User: What chemical problem does this site on a bacterial MarR family protein pose for a nanobody?

Target: MPSNERHWTFLTNHGHALVCISRDPDVRIRDIAELVGITERAAQSIVADLVEAGYVNRQRIGRRNRYEVNHDRPLRHELEADSRVGELLKVLQV

Starting nanobody: QLQLVESGGGLVQAGGSMRLSCAASGKIKGYVNGWHRQAPGKQRELVAKILGGKTKYDDSVKGRFTISRDNTKNTVYLQMNSLKVEDTAVYYCAAYSPFRNGGPDYWGQGTQVTVSS

Predicted structure:
């Protein structure tokens, strides 16, 4: 999609995906991709990153995944590490 | 691609009530859903929006209009009470991702609301 605006956001796609999951623990990869504006492959990779790093727990329930966000985990970057995921989500009113 | 179809518009007397519905072709959970309106000769303006349990209203409709959403039916509603002649407009349902900048990603075709005295 060509941009007629130079837009940026404060959160990365990982941050946006985390918010998606927090808002809807039953969210599908397709829905994350659509909402964030990325490919399904990218969304799948991002969710895998979040699970591997311990920010999200994934559980298979029947034919779908259900997620749980680890609110006590510190933010990843050294600049941010004094804050926890739960504090970020609270500021975003998630 | 999400398609939105409005219904429920028509003619109503001032002081009356009307409920608009917006049926979506797919899942609306996670989107900001909104109602906009365009009066003759005016720009389209936001009336109300909803994300999760949070709502926001234009000052001109606060206390009179209520936006709501049924995620299982993928339907957005606008309950309009105490209608005034100045509420006369074409009402549009809209949806957009809260994660992307810009205007609404999806629009309905609109439904006419006419408030007569």
């Amino acid at each position: 999609m060509p941009s007629n605006e130079r837009h940026w956001t404060f959160l990365t796609n990982h941050g946006h995906a985390l918010v998606c999951i927090s808002r809807d623990p039953d969210v599908r990869i397709r829905d994350i991709a659509e909402l964030v504006g990325i490919t399904e492959r990218a969304a799948q990779s991002i969710v895998a990153d979040l699970v591997e790093a311990g920010y999200v727990n994934r559980q298979r329930i029947g034919r779908r995944n259900r997620y749980e966000v680890n609110h006590d985990r510190p933010l990843r970057h050294e600049l941010e590490a004094d804050s926890r995921v739960g504090e970020l989500l609270k500021v975003l009113q998630v | 691609q999400l398609q939105l179809v409005e219904s429920g518009g028509g003619l109503v007397q001032a002081g009356g009530s009307m409920r608009l519905s917006c049926a979506a072709s797919g899942k609306i959970k996670g989107y900001v859903n909104g109602w906009h309106r365009q009066a003759p000769g005016k720009q389209r303006e936001l009336v109300a929006k909803i994300l999760g349990g949070k709502t926001k209203y234009d000052d001109s409709v606060k206390g009179r209009f209520t936006i709501s959403r049924d995620n299982t039916k993928n339907t957005v509603y606008l309950q309009m009470n105490s209608l005034k002649v100045e509420d006369t407009a074409v009402y549009y349902c809209a949806a957009y991702s809260p994660f992307r900048n810009g205007g609404p990603d999806y629009w309905g075709q609109g439904t006419q609301v006419t408030v007569s005295s």

Expert: The site mixes nonpolar helix side chains with charged residues and loops, so a binder has to cover greasy surface while satisfying the polar groups it shields from water. All structures and binding outcomes here are computational estimates, and none has been measured. Numbering runs sequentially along each chain, not by an antibody scheme.

User: What does S to I at position 97, in the binder's CDR3, do?

Expert: This candidate is far less likely to bind than the start, by the model. S97 rests against target L35 and hydrogen-bonds to its backbone, while the isoleucine version has no reliable placement. Losing the hydroxyl, adding bulk, or both may be responsible. The start remains the incumbent, the best design so far.

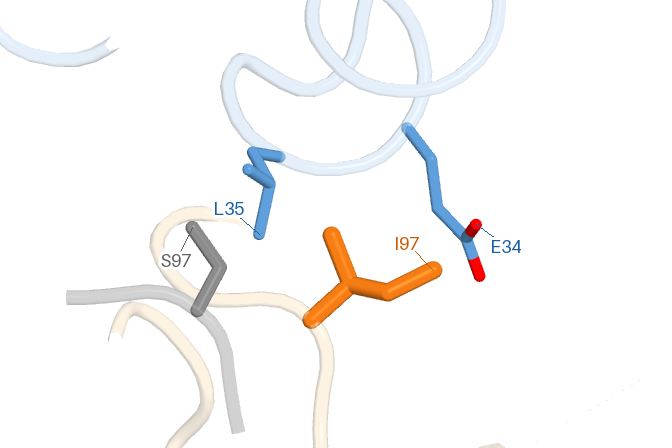
S to I at position 97, with the old side chain gray, the new one orange, and target E34 and L35 blue. Here and below, any dashes link polar atoms that lie close in one sampled model; a bond that most other predictions lack is treated as absent in the text.

User: And F to I at position 99?

Expert: It underperforms badly in silico. F99, in CDR3, lies against target helix residues H16, V19, C20 and L35, and with isoleucine no dependable complex emerges. Isoleucine is also nonpolar, so the ring's breadth and flatness probably matter.

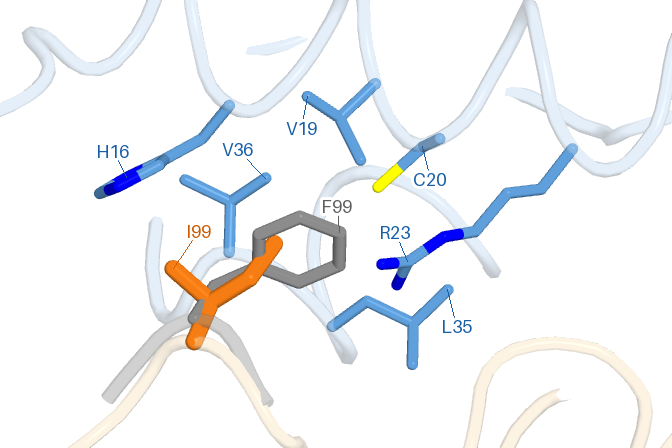
F to I at position 99, among target H16, V19, C20 and L35.

User: What about N to W at position 101?

Expert: The candidate outperforms the start in silico and becomes the incumbent. Like asparagine, this CDR3 tryptophan touches target H7 and hydrogen-bonds to the W8 backbone, but it also packs against W8. The indole plausibly adds buried surface without sacrificing the polar link. Elsewhere, binder L51 gains contact with target R23.

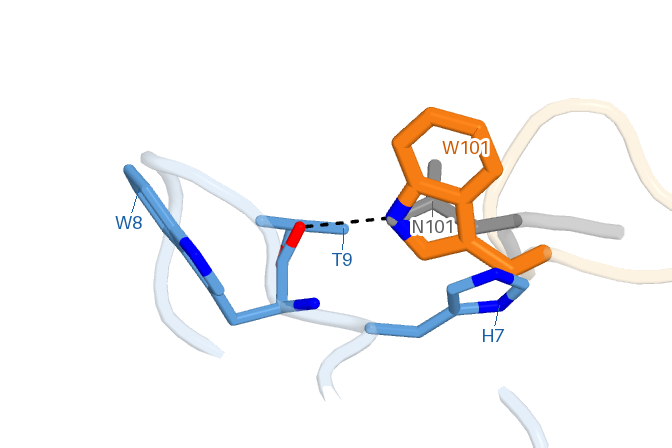
N to W at position 101, beside target H7, W8 and T9.

User: How does K to T at position 29 fare with S to E at position 97?

Expert: By the model, binding is much less likely, so neither is kept. In the incumbent, K29 of CDR1 forms a salt bridge with target D24, and S97 bonds to the backbone of target L35. The candidate cannot be placed with confidence. A lost charge pair or a crowded glutamate could each explain that.

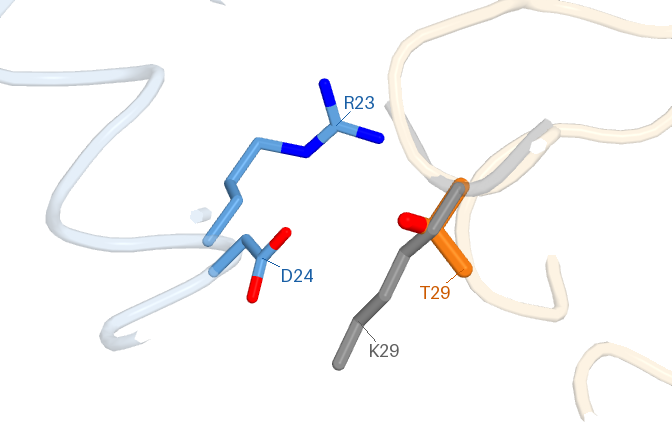
K to T at position 29, overlaid on the earlier design's pose near target R23 and D24.

User: Y to S at position 31, with R to W at position 100?

Expert: This pair underperforms the incumbent by a wide margin in silico. Y31, in CDR1, hydrogen-bonds to target E34 and leans on L35. R100, in CDR3, bonds to the backbone of target E34 and L35 and touches V36. The new contacts are uncertain, but serine lacks tyrosine's reach and tryptophan lacks arginine's flexible array of donors, and either may matter.

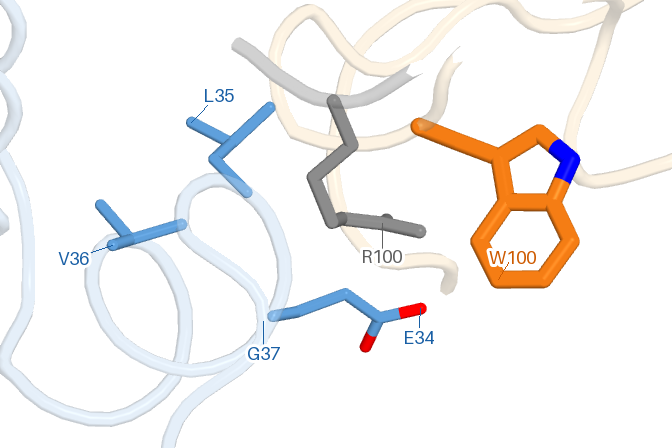
R to W at position 100, overlaid on the earlier design's pose by target E34, L35, V36 and G37.

User: What happens with F to T at position 99?

Expert: The model makes it far less likely to bind. The ring's packing on target H16, V19, C20 and L35 gives way to no trustworthy arrangement. Small, polar threonine presumably covers this largely nonpolar patch poorly, and F99 stays.

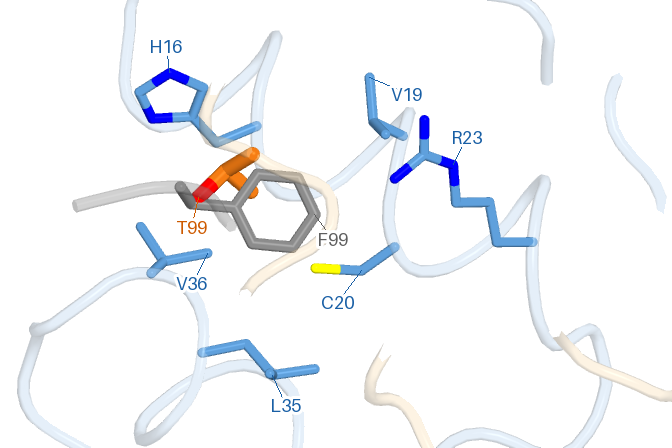
F to T at position 99, with target H16, V19, C20 and L35.

User: In CDR2, L to I at position 51 and G to K at position 52?

Expert: Together they underperform heavily in silico and are dropped. Binder L51 lies against target R23, which G52 only grazes, and the candidate has no convincing docked position. Lysine might repel that arginine, or the branching of isoleucine might disturb the loop.

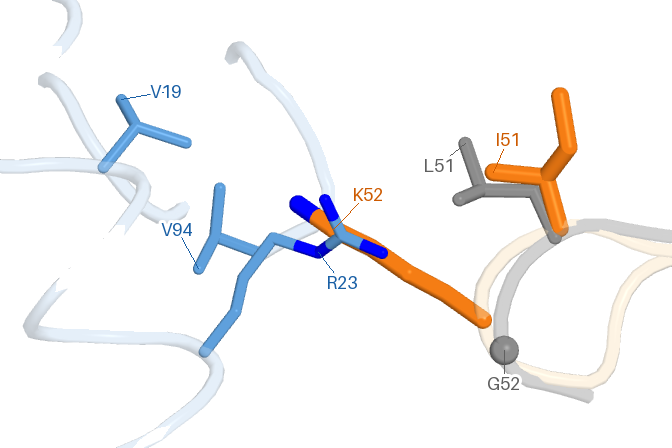
L to I at position 51 and G to K at position 52, overlaid on the earlier design's pose near target V19, R23 and V94.

User: K to M at position 27, plus K to Y at position 29?

Expert: That candidate is less likely to bind, by the model, so the incumbent stands. Binder K27 forms salt bridges with target D24 and D31, and K29 with D24. Methionine merely touches D31, while tyrosine packs against D24 and hydrogen-bonds to it. Binder W101 also loses its packing on target W8. Neutral contacts seem a poor exchange for charge pairing at this acidic patch.

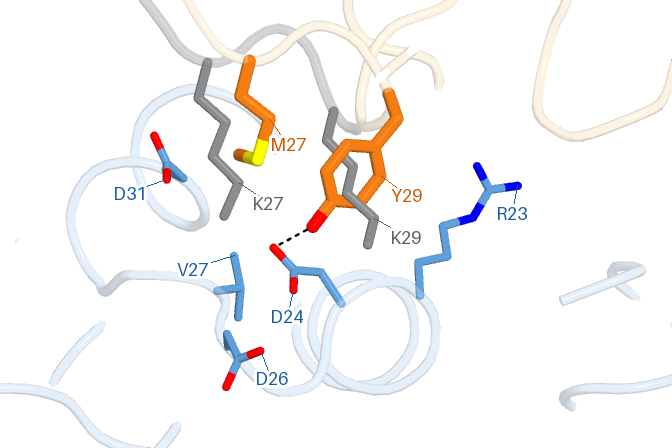
K to M at position 27 and K to Y at position 29, near target R23, D24 and D31.

User: K to N at position 27, with K to R at position 54?

Expert: In silico this outperforms the incumbent, and both edits carry forward. N27 trades the salt bridges for a hydrogen bond to target D24. R54, in CDR2, keeps lysine's hydrogen bond and packing with target Q93, though it approaches the like charge of target R23. These contacts do not explain the gain.

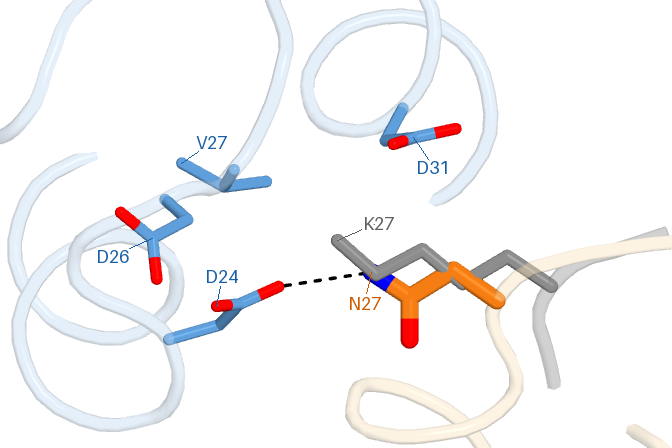
K to N at position 27, beside target D24, D26, V27 and D31.

User: R to S at position 54, and W to E at position 101?

Expert: Binding becomes far less likely, by the model, and both are discarded. S54 has no lasting contact where arginine held target Q93. E101 still touches target H7 but loses the bond to the W8 backbone. The candidate appears to loosen at separate parts of the site.

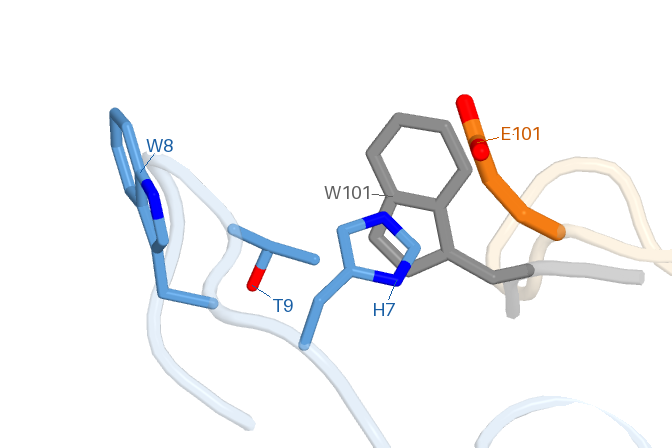
W to E at position 101, near target H7, W8 and T9.

User: How about K to Y at position 29 with G to E at position 52?

Expert: It underperforms in silico, leaving the incumbent in place. Y29 packs against target R23 and D24 and bonds to the R23 backbone, but lysine's salt bridge to D24 is gone. E52 forms a salt bridge with target R23, which glycine hardly reached, while binder L51 loses its contact there. The new charge pair apparently does not cover the losses.

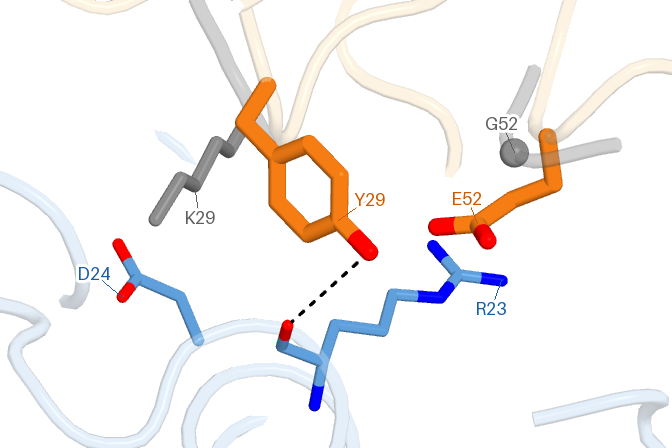
K to Y at position 29 and G to E at position 52, with target R23 and D24.

User: And W to E at position 101 alone?

Expert: By the model it is less likely to bind, so W101 stays. Glutamate only brushes target H7, whereas tryptophan packs there and bonds to the W8 backbone. The drop is smaller than when serine also replaces binder R54, which suggests that this arginine contributes.

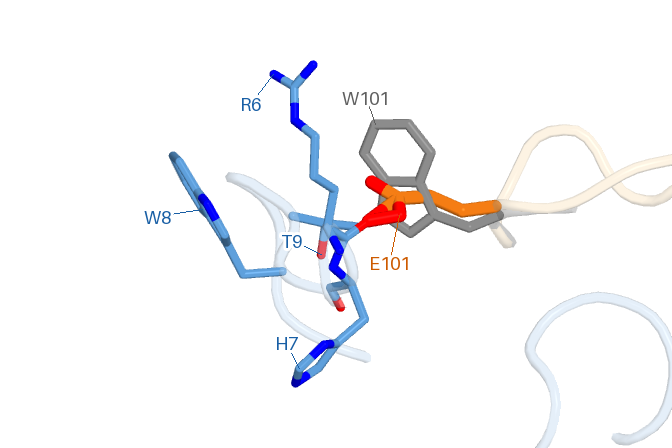
W to E at position 101, alongside target R6, H7, W8 and T9.

User: What does G to L at position 30 do?

Expert: The candidate is more likely to bind, by the model, and takes over as incumbent. Glycine scarcely meets target L35, while leucine reaches from CDR1 to target C20, R23, D24, V27 and L35. Binder K29 gains backbone hydrogen bonding with target R23 but loses its salt bridge to D24. Binder L51 also leaves R23, and framework R69 comes near that like charge. Filling the space with a nonpolar side chain probably outweighs these costs.

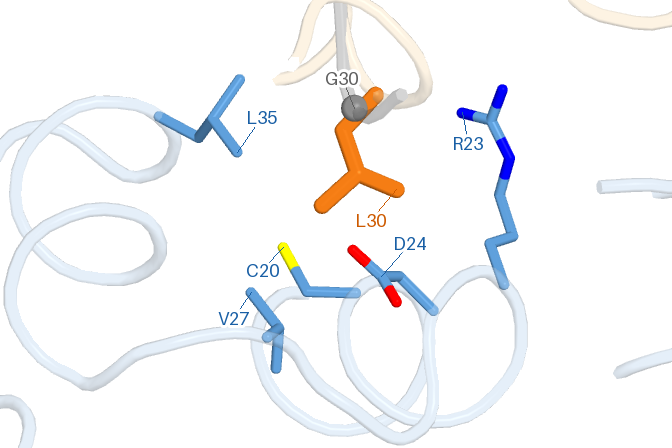
G to L at position 30, among target C20, R23, D24, V27 and L35.

User: F to E at position 99, together with W to Y at position 101?

Expert: They underperform severely in silico, and neither is retained. The incumbent sets F99 on the target patch around V19 and C20, and W101 on target H7 and W8, but the candidate yields no credible complex. Burying a carboxylate in that patch is a likely cost, although tyrosine's share cannot be separated.

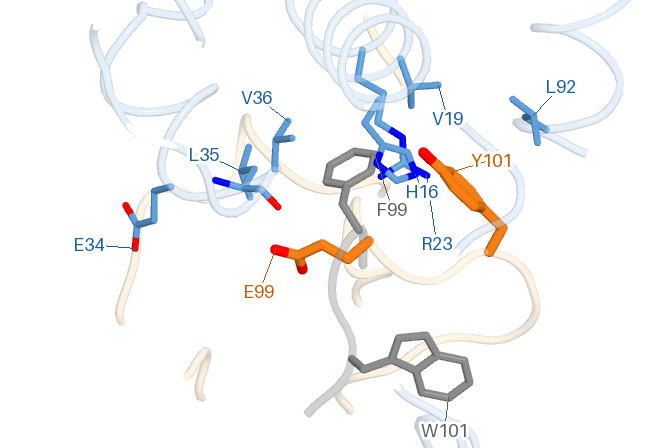
F to E at position 99 and W to Y at position 101, with target H16, V19, L35 and V36.

User: N to K at position 27, and Y to W at position 96?

Expert: This pair outperforms the incumbent in silico and replaces it. K27 turns asparagine's hydrogen bond with target D24 into a salt bridge. Position 96, in CDR3, has no persistent target contact with either ring. The charge pair may help, or tryptophan may shape the loop, but neither edit is isolated.

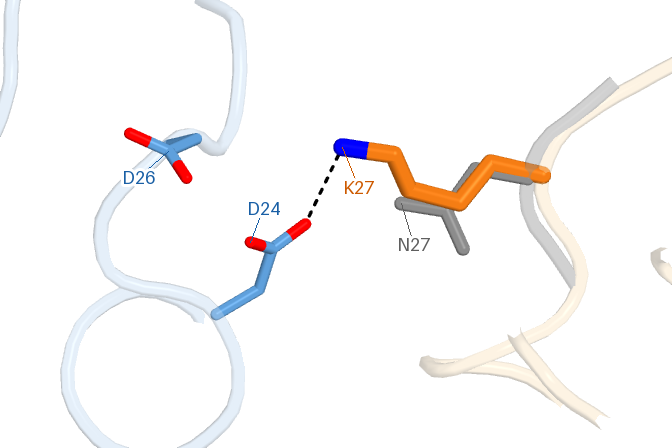
N to K at position 27, near target D24 and D26.

User: What about R to I at position 100?

Expert: The model rates it less likely to bind, so R100 remains. Isoleucine preserves the packing against target L35, V36 and G37 but loses the hydrogen bonds to the E34 and L35 backbone. Carbonyls at a helix end often lack partners, which may be why arginine's donors suit this spot.

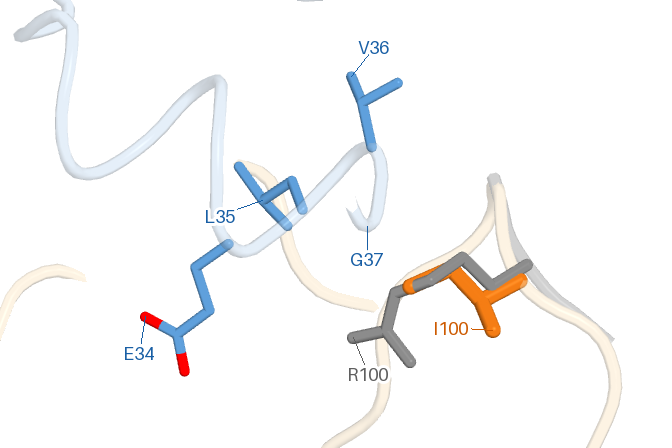
R to I at position 100, beside target E34, L35, V36 and G37.

User: K to H at position 27, with W to T at position 101?

Expert: The candidate underperforms in silico and is set aside. H27 makes no stable contact where lysine paired with target D24. T101 hydrogen-bonds to target H7, giving up the indole's packing on H7 and W8 and the bond to the W8 backbone. Lost charge and lost surface could both contribute.

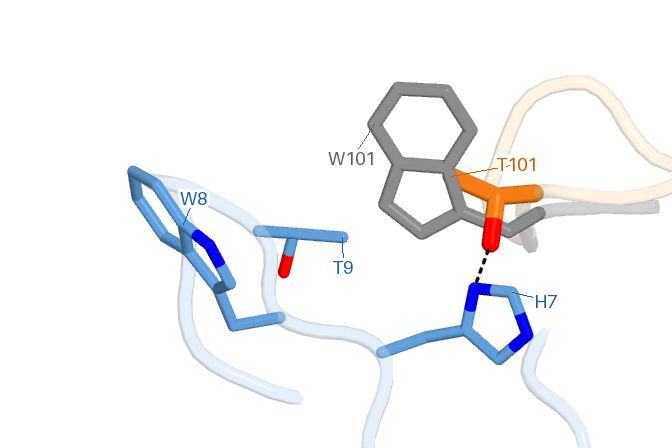
W to T at position 101, by target H7, W8 and T9.

User: R to K at position 100, and W to S at position 101?

Expert: Binding is less likely than for the incumbent, by the model. K100 keeps the backbone bond to target E34 and contact with V36, but lets go of L35 and G37. S101 touches and hydrogen-bonds to target H7 without holding W8. Both smaller side chains engage less of the target, a plausible reason for the decline.

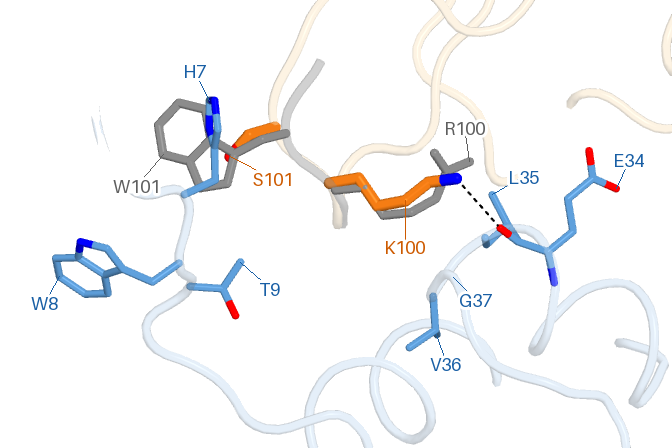
R to K at position 100 and W to S at position 101, with target H7, W8, E34, L35 and V36.

User: Which design comes out best overall?

Expert: The incumbent with L30, R54, W96 and W101, and with lysine back at position 27, far outperforms the start in silico. Its interface is predicted with confidence.

Final nanobody: QLQLVESGGGLVQAGGSMRLSCAASGKIKLYVNGWHRQAPGKQRELVAKILGGRTKYDDSVKGRFTISRDNTKNTVYLQMNSLKVEDTAVYYCAAWSPFRWGGPDYWGQGTQVTVSS

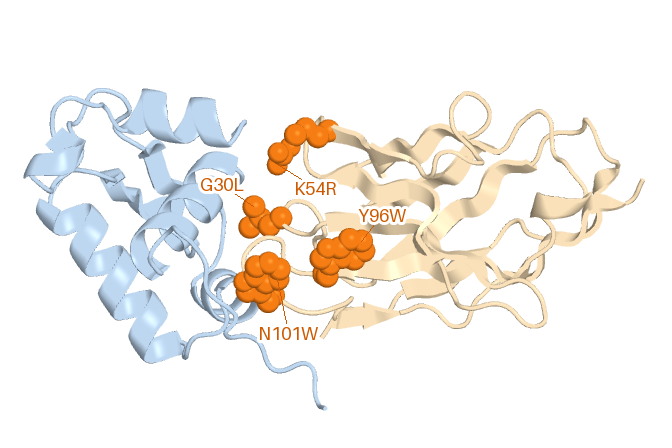
The whole final complex, with the target pale blue, the binder pale orange, and side chains that differ from the start as orange spheres.

User: So what does this target want from a binder?

Expert: The predictions favor a nonpolar core around target C20 and L35, covered by an aromatic ring at binder position 99 and leucine at 30, with tryptophan at 101 against target H7 and W8. They also favor hydrogen bonds to the target backbone at E34 and L35, supplied by a small S97 and a long R100, while binder Y31 and Y106 bond to E34. At the rim, the best design sets K27 and K29 by target D24, and R54 on target Q93, though the evidence for these comes from paired edits.

The predictions argue most strongly against replacing the ring at 99 with a smaller or charged side chain, or putting bulk at 97. They also disfavor removing the donors at 100 and placing an acid at 101. An added salt bridge is no guarantee of a predicted gain when other contacts are lost with it.